# Shaping a helical minibinder against the antitoxin HigA

A tyrosine sits where a long helix of HigA gives way to a loop of alternating prolines and methionines. HigA, here from Chitinophagaceae, is the antitoxin of the HigAB toxin-antitoxin module, and it was the target for an 80-residue, three-helix minibinder.

Target sequence: MEHITSKKMYHETMAEIEAIMAKGSANLTPEDDEKLDRLSEAVEIWEAKHYPMPMKPDFKTVIYHVMITNGFNQTQLSEELRISKAYLSGLLKGSKNPNLDIVKSLHNRFHLDGNMLLDCV

Starting binder: MLDRVLQNLQLALTPLAEEMGVEEYAKILRKMLEWFAEELSSSSSSSSEEELEEKLRRRGRYFLRFAAAVVVKRLEEEEQ

Folding the sequences together gives this model.
Amino acid sequence: MEHITSKKMYHETMAEIEAIMAKGSANLTPEDDEKLDRLSEAVEIWEAKHYPMPMKPDFKTVIYHVMITNGFNQTQLSEELRISKAYLSGLLKGSKNPNLDIVKSLHNRFHLDGNMLLDCV
Amino acid sequence: MLDRVLQNLQLALTPLAEEMGVEEYAKILRKMLEWFAEELSSSSSSSSEEELEEKLRRRGRYFLRFAAAVVVKRLEEEEQ
Repeated sequence: MEHITSKKMYHETMAEIEAIMAKGSANLTPEDDEKLDRLSEAVEIWEAKHYPMPMKPDFKTVIYHVMITNGFNQTQLSEELRISKAYLSGLLKGSKNPNLDIVKSLHNRFHLDGNMLLDCV
Repeated sequence: MLDRVLQNLQLALTPLAEEMGVEEYAKILRKMLEWFAEELSSSSSSSSEEELEEKLRRRGRYFLRFAAAVVVKRLEEEEQ
């Protein structure tokens, strides 16, 4: 397994990934895909160690995303999720915690990734 | 199928969008959509919907790497 040992190597590796992607999706070979997988893993390991940034949204961001993409206000979303407006307002303010029922509803009604949702709670 | 892939990738990108800013986020989204459109127009008609969806998910993960790199560059510039 390749691993990155310097900041310079990290940036060189990202440049290589970009160069491969610049070929266009239709022009990637199986060898390109394998190389992208190896380079992406090496970059991910370096980033996790050196740049602790949030890679998953928090739960209120998920709620805002759903509202924006569907054109819902809070009342409409609370009705769609079958929860009270007060509970939804609390989720958006961070004063209330999501439960499994709302996670299931988001997954089933809006096709959000279940594992991602569980990681946000 | 395409809607599910795009929606989940947009959510995964959201924390990075905050760090990189609206203009850089829009550039990455535009490039990703161009890639997906190219893949859909050039893909074999014999590919199953499930196989195509998995391929798009794999390709979308590479865009997450690119978005993370933009954030890394921005954080490094702020240290200057």

Every structure and change in binding described here was computed, and none was measured. A script chose the mutations, always in the binder, and each design was compared with the best so far, the current lead.

## Design 1: E19Y, W35F, A69H

These mutations were predicted to strengthen binding, and all were carried forward. The starting binder had no reliable pose, but now F35 in helix 2 lay against target M21, G24, S25 and L28, with a backbone-to-backbone hydrogen bond to S25. H69 in helix 3 rested on target Y10 and M14 and hydrogen-bonded to H11, while Y19 in helix 1 grazed target M53. The credit could not be divided among them.

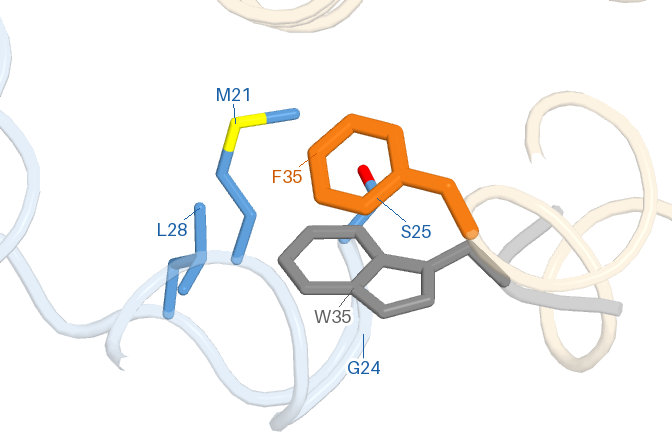
W35F beside target M21, G24, S25 and L28, with the old side chain gray, the new one orange and the target's residues blue. In every panel, a dashed line is a polar contact in that particular model; the text goes by what most predictions agree on, which may be fewer bonds.

## Design 2: L11T, E38H

This pair was expected to give a weaker binder and was dropped. L11 had nestled among target V62, H65, L112 and M116, and E38 had touched target A26. Afterward the binder could not be placed with confidence. A small, polar threonine probably suited that greasy patch poorly, though E38H may have contributed.

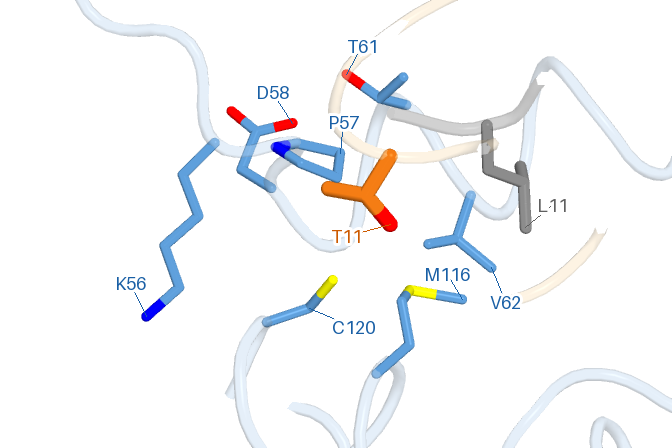
L11T laid onto the earlier pose, near target P57, T61, V62 and M116.

## Design 3: E76W

E76W left predicted binding about the same and was not kept. In helix 3, the glutamate had touched target K7 and hydrogen-bonded to H11 and Y51. Tryptophan kept the bond to Y51 and spread onto target Y10 and W46, but lost the bond to H11. Extra aromatic contact may simply have offset the lost polar one.

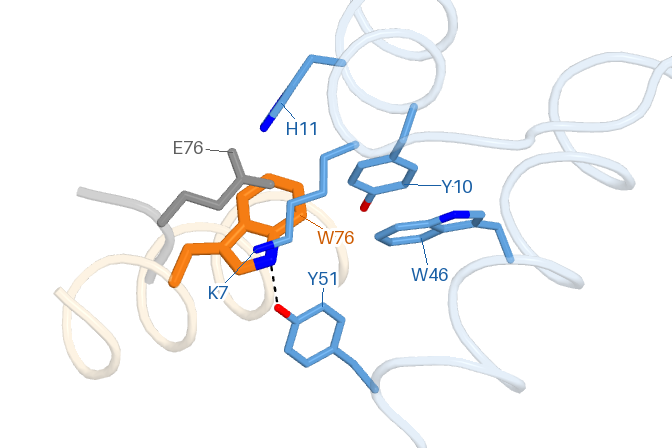
E76W among target K7, Y10, H11, W46 and Y51.

## Design 4: F35L, E39K, V72I

The combination was predicted to destabilize the complex severely and was discarded. No dependable pose remained. F35 had covered the target's loop around S25, E39 had hydrogen-bonded to S25 and the backbone of A26, and V72 had sat against target Y10 and Y51. Losing the ring, reversing the charge or crowding the tyrosines could each have been responsible.

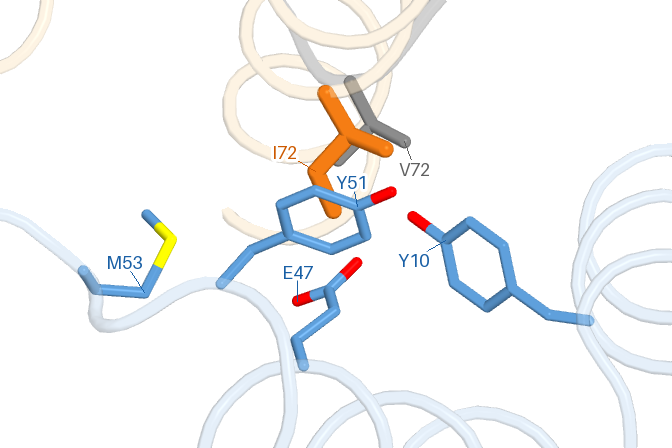
V72I near target Y10, E47, Y51 and M53.

## Design 5: R59Y

Predicted to boost binding, R59Y gave the new current lead. The arginine in helix 3 had formed a salt bridge with target D33, hydrogen-bonded to S25 and touched L28. Tyrosine lay against L28 and D33 and hydrogen-bonded to the aspartate. Its ring and hydroxyl plausibly suited this half-greasy, half-acidic spot. Nearby, binder R61 gained a salt bridge with target D37.

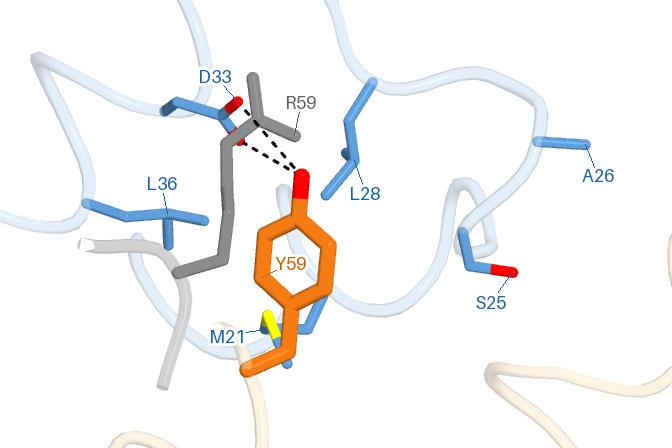
R59Y with target M21, S25, L28, D33 and L36.

## Design 6: L16I, F35W

This design was inferior by the score and was set aside. Isoleucine touched target M55 just as leucine had. Tryptophan covered the same target residues as F35, but exchanged the backbone hydrogen bonds with S25 for a bond to the backbone of M21. The larger ring may have shifted helix 2, although L16I was not tested separately.

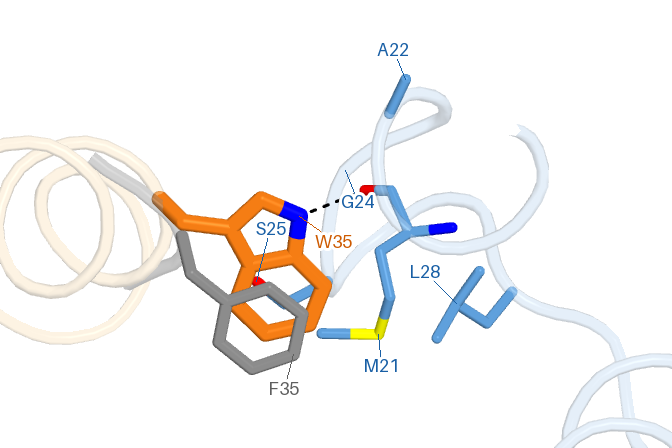
F35W near target M21, G24, S25 and L28, with the old binder laid onto the new pose.

## Design 7: Y19F, R65I

Together these were predicted to diminish binding, so neither was kept. Y19 had rested on target P54, whereas phenylalanine found no lasting partner. In helix 3, isoleucine still reached target M14 and E44 but could not replace the salt bridge from R65 to target E47. Both mutations removed a polar group, and either loss could have mattered.

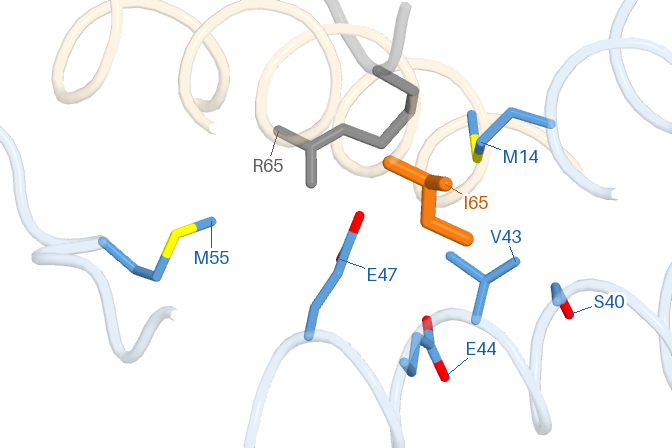
R65I near target M14, S40, V43, E44 and E47.

## Design 8: A68L, H69D

A far weaker binder was expected from this pair, which was rejected. A68 had only brushed target Y10, E47, M53 and M55, while H69 had lain on Y10 and M14 and bonded to H11. The pose now became uncertain. Leucine may have been too long, or aspartate's charge unwelcome against the tyrosine and methionine.

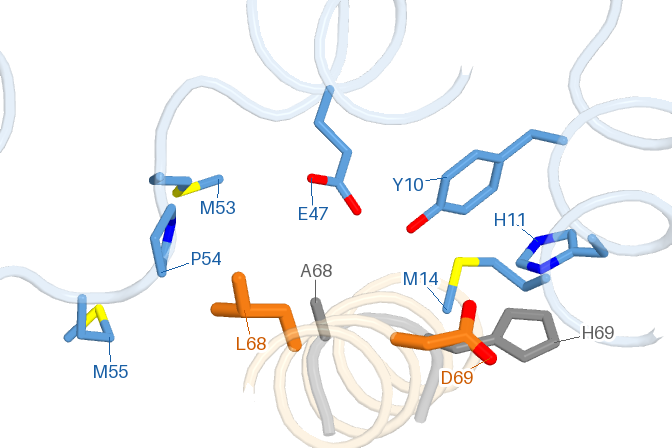
H69D and A68L near target Y10, H11, M14, E47, M53 and M55.

## Design 9: L64I, F66I, V71A

These helix 3 mutations made no clear difference to the score, and the current lead stood. F66 had touched target M14, I17, E18 and M21, of which isoleucine retained only E18. A71 still reached target M53, and I64 newly skimmed target M55. The broad contact of F66 was apparently dispensable, unless the other mutations compensated.

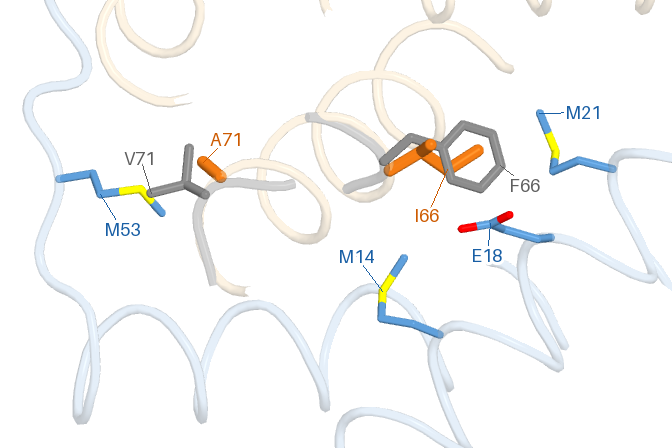
F66I and V71A near target M14, E18, M21 and M53, with the old binder laid onto the new pose.

## Design 10: A12E, E38H, R57L

The trio was predicted to weaken binding and went no further. None of these positions held a persistent contact with the target, before or after, so their own contacts did not explain the result. The effect may have been indirect, since binder F35 lost its touch on target L28 and its backbone-to-backbone bond with S25.

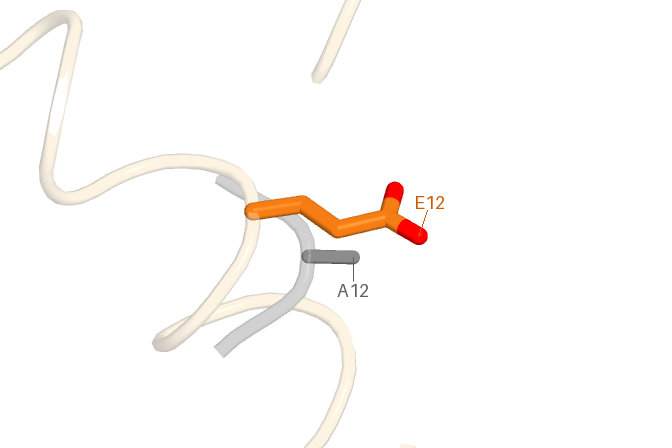
A12E, with the old binder laid onto the new pose and no target residue close enough to draw.

## Design 11: P15K, F66I

Superior by the score, this design became the current lead. Proline in helix 1 had touched target T61, while lysine reached the target's loop at M55 and K56. Binder R4 gained a salt bridge with target D113, and binder Q7 bonded to the backbone of H111 and D113. I66 again kept only target E18.

Proline disrupts helical hydrogen bonding, so its removal may have settled helix 1. The neutral showing of F66I in design 9 pointed toward P15K, without isolating it.

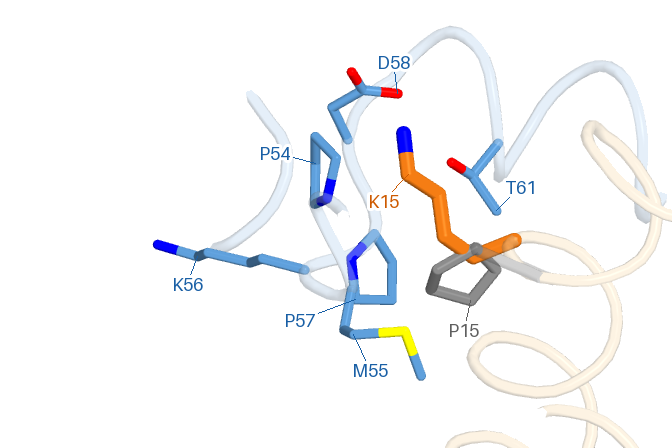
P15K near target M55, K56, P57 and T61, with the old binder laid onto the new pose.

## Design 12: E39I, I66V, E76I

Predicted binding held roughly level, and the mutations were not adopted. I39 leaned on target S25 instead of hydrogen-bonding to it, and binder E38 picked up a bond there. V66 left target E18 and just reached M14. I76 touched target K7 and Y51 without the glutamate's hydrogen bonds, again suggesting that position 76 was tolerant.

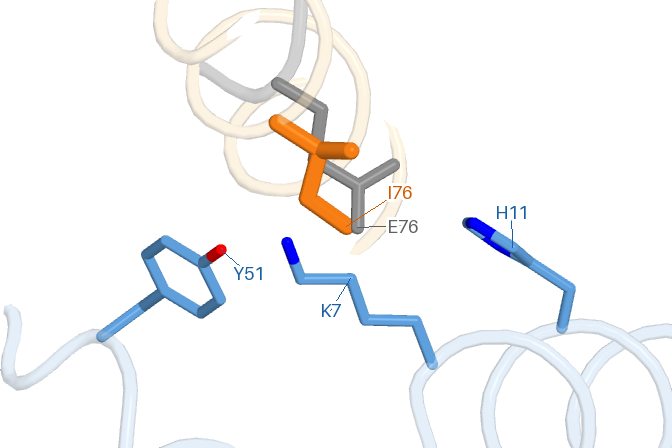
E76I beside target K7, H11 and Y51.

## Design 13: Y19L, S47I, A68V

This set was predicted to destabilize the complex and was passed over. Y19 had hydrogen-bonded to the backbone of target P54, but leucine made no stable contact. V68 sat more fully against target E47 and M53 than alanine had, and position 47, in a binder loop, stayed clear of the target. As in design 7, losing the tyrosine was a plausible cause.

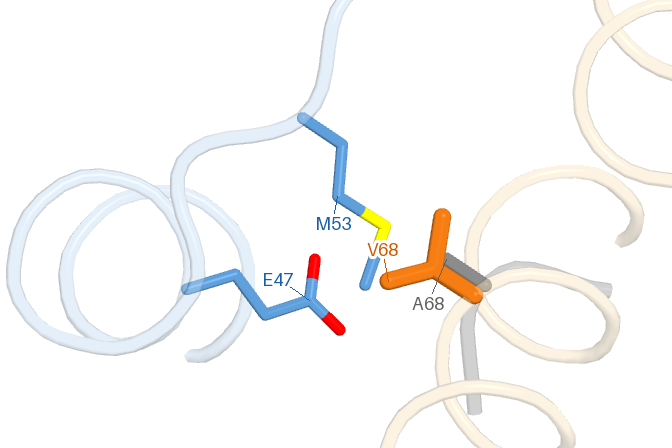
A68V beside target E47 and M53.

## Design 14: D3R, L75R

The two arginines were expected to make a stronger binder, and both joined the current lead. Near the start of helix 1, R3 lightly touched target H111, where aspartate had made no regular contact. In helix 3, R75 gave up leucine's contact with target Y51 and hydrogen-bonded to the backbone of P52. Added positive charge may also have suited this acidic target.

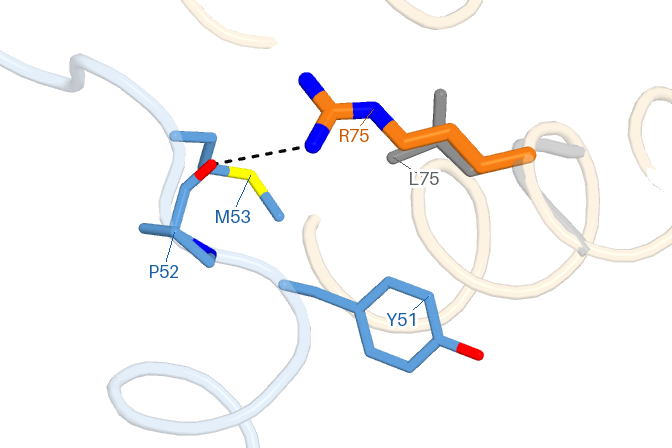
L75R near target Y51, P52 and M53.

## Design 15: E39A

On its own, E39A was predicted to diminish binding, so the glutamate stayed. It had hydrogen-bonded to target S25, which alanine could do only through its backbone. The salt bridge from binder K31 to target E18 also disappeared. Since isoleucine had been tolerated in design 12, the position may have needed a side chain long enough to reach S25, polar or not.

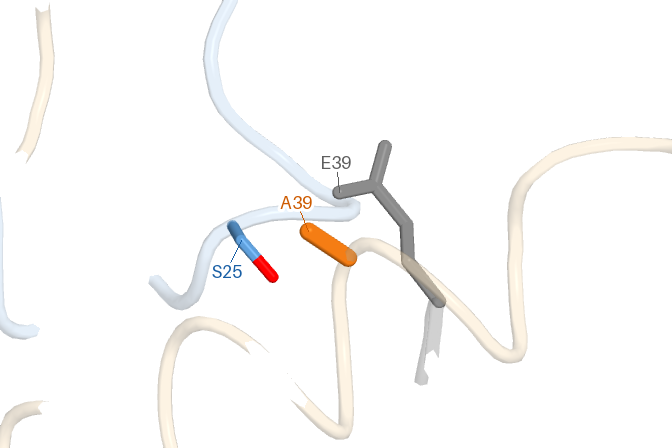
E39A beside target S25.

## Design 16: K15R, A26L, A68V

These mutations were predicted to stabilize the complex and were carried forward. R15 kept lysine's contacts with target M55, K56 and P57 and added hydrogen bonds to the backbone of P54 and K56. Arginine's several donors suit exposed loop carbonyls, a likely but unisolated source of the gain.

V68 rested on target E47 and M55, where alanine had brushed E47 and M53, and position 26 stayed off the interface. Binder E18 also gained a salt bridge with target K60.

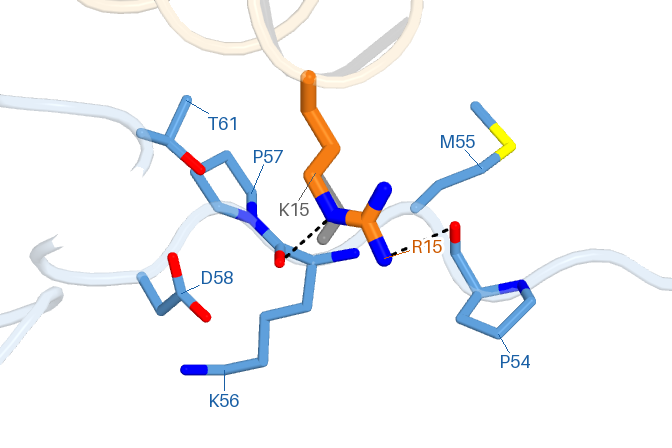
K15R along target P54, M55, K56 and P57.

## Design 17: R3L, Q7D

Binding was predicted to weaken sharply, and the pair was abandoned. Q7 had lain on target L112 and bonded to the backbone of H111 and D113, while R3 had grazed H111. Neither replacement held a contact. Aspartate is shorter than glutamine, lacks its amide donor and could be repelled by D113, making Q7D the likelier cause.

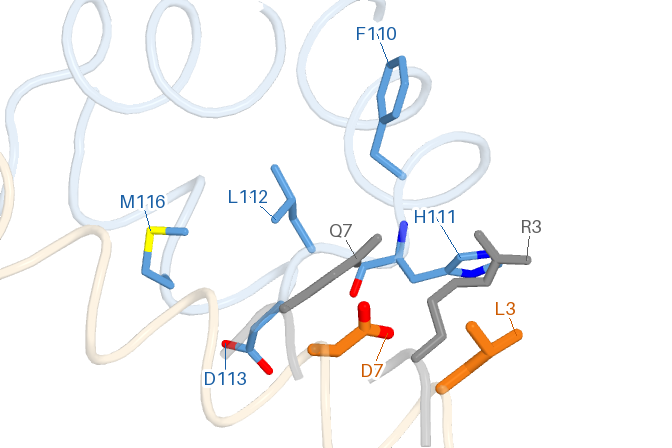
Q7D and R3L near target H111, L112, D113 and M116.

## Design 18: A12I, Y25A, S46G

This design was far inferior by the score and was not retained. Binder Y25 in helix 2 had touched target I68, and A12 had skimmed target P57. Both contacts vanished, while loop position 46 had none either way. Binder R4 and Q7 also lost contacts around target H111 to D113, suggesting that a bulkier residue 12 or the missing ring displaced helix 1.

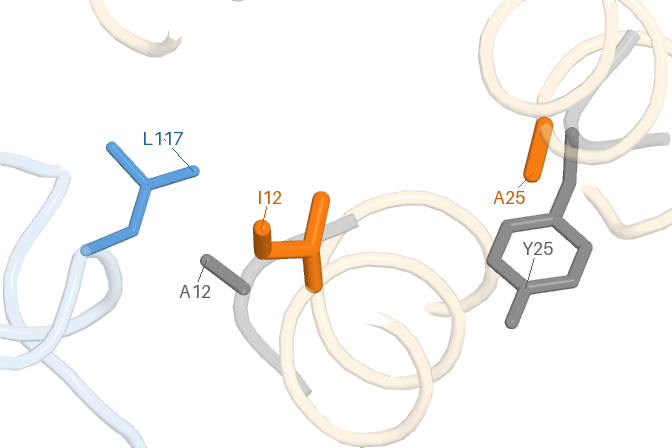
A12I and Y25A with target L117, the old binder laid onto the new pose.

## What the predictions favor against HigA

The best overall was design 16, with a confidently modelled interface and far stronger predicted binding than the start.

Final binder: MLRRVLQNLQLALTRLAEYMGVEEYLKILRKMLEFFAEELSSSSSSSSEEELEEKLRRYGRYFLRIAVHVVVKRREEEEQ

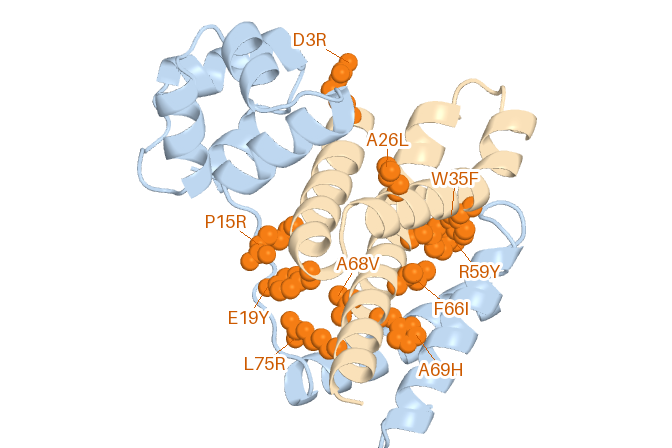
The final complex, with the target pale blue, the binder pale orange and side chains that differ from the start as orange spheres.

Most mutations came in groups, so these preferences were largely inferred. In helix 1, the predictions favored glutamine at 7 for the target's backbone at H111 and D113, and leucine at 11 for the patch around target V62 and M116. Arginine at 15 and tyrosine at 19 supplied donors to the target's backbone around P54.

In helix 2, they favored tyrosine at 25 against target I68, phenylalanine at 35 against target M21 and L28, and a side chain at 39 that reached target S25.

In helix 3, tyrosine at 59 suited target L28 and D33, the one gain traced to a single mutation. Arginines at 58, 61 and 65 met target D33, D37, E44 and E47, while histidine at 69 and valine at 72 covered target Y10. Positions 66 and 76 were more forgiving.

The designs with weaker predicted binding suggested what to avoid: aspartate at 7 or 69, threonine at 11, alanine at 25 or 39, lysine at 39, isoleucine at 12 or 65, leucine at 68, and replacing the binder's Y19 or F35.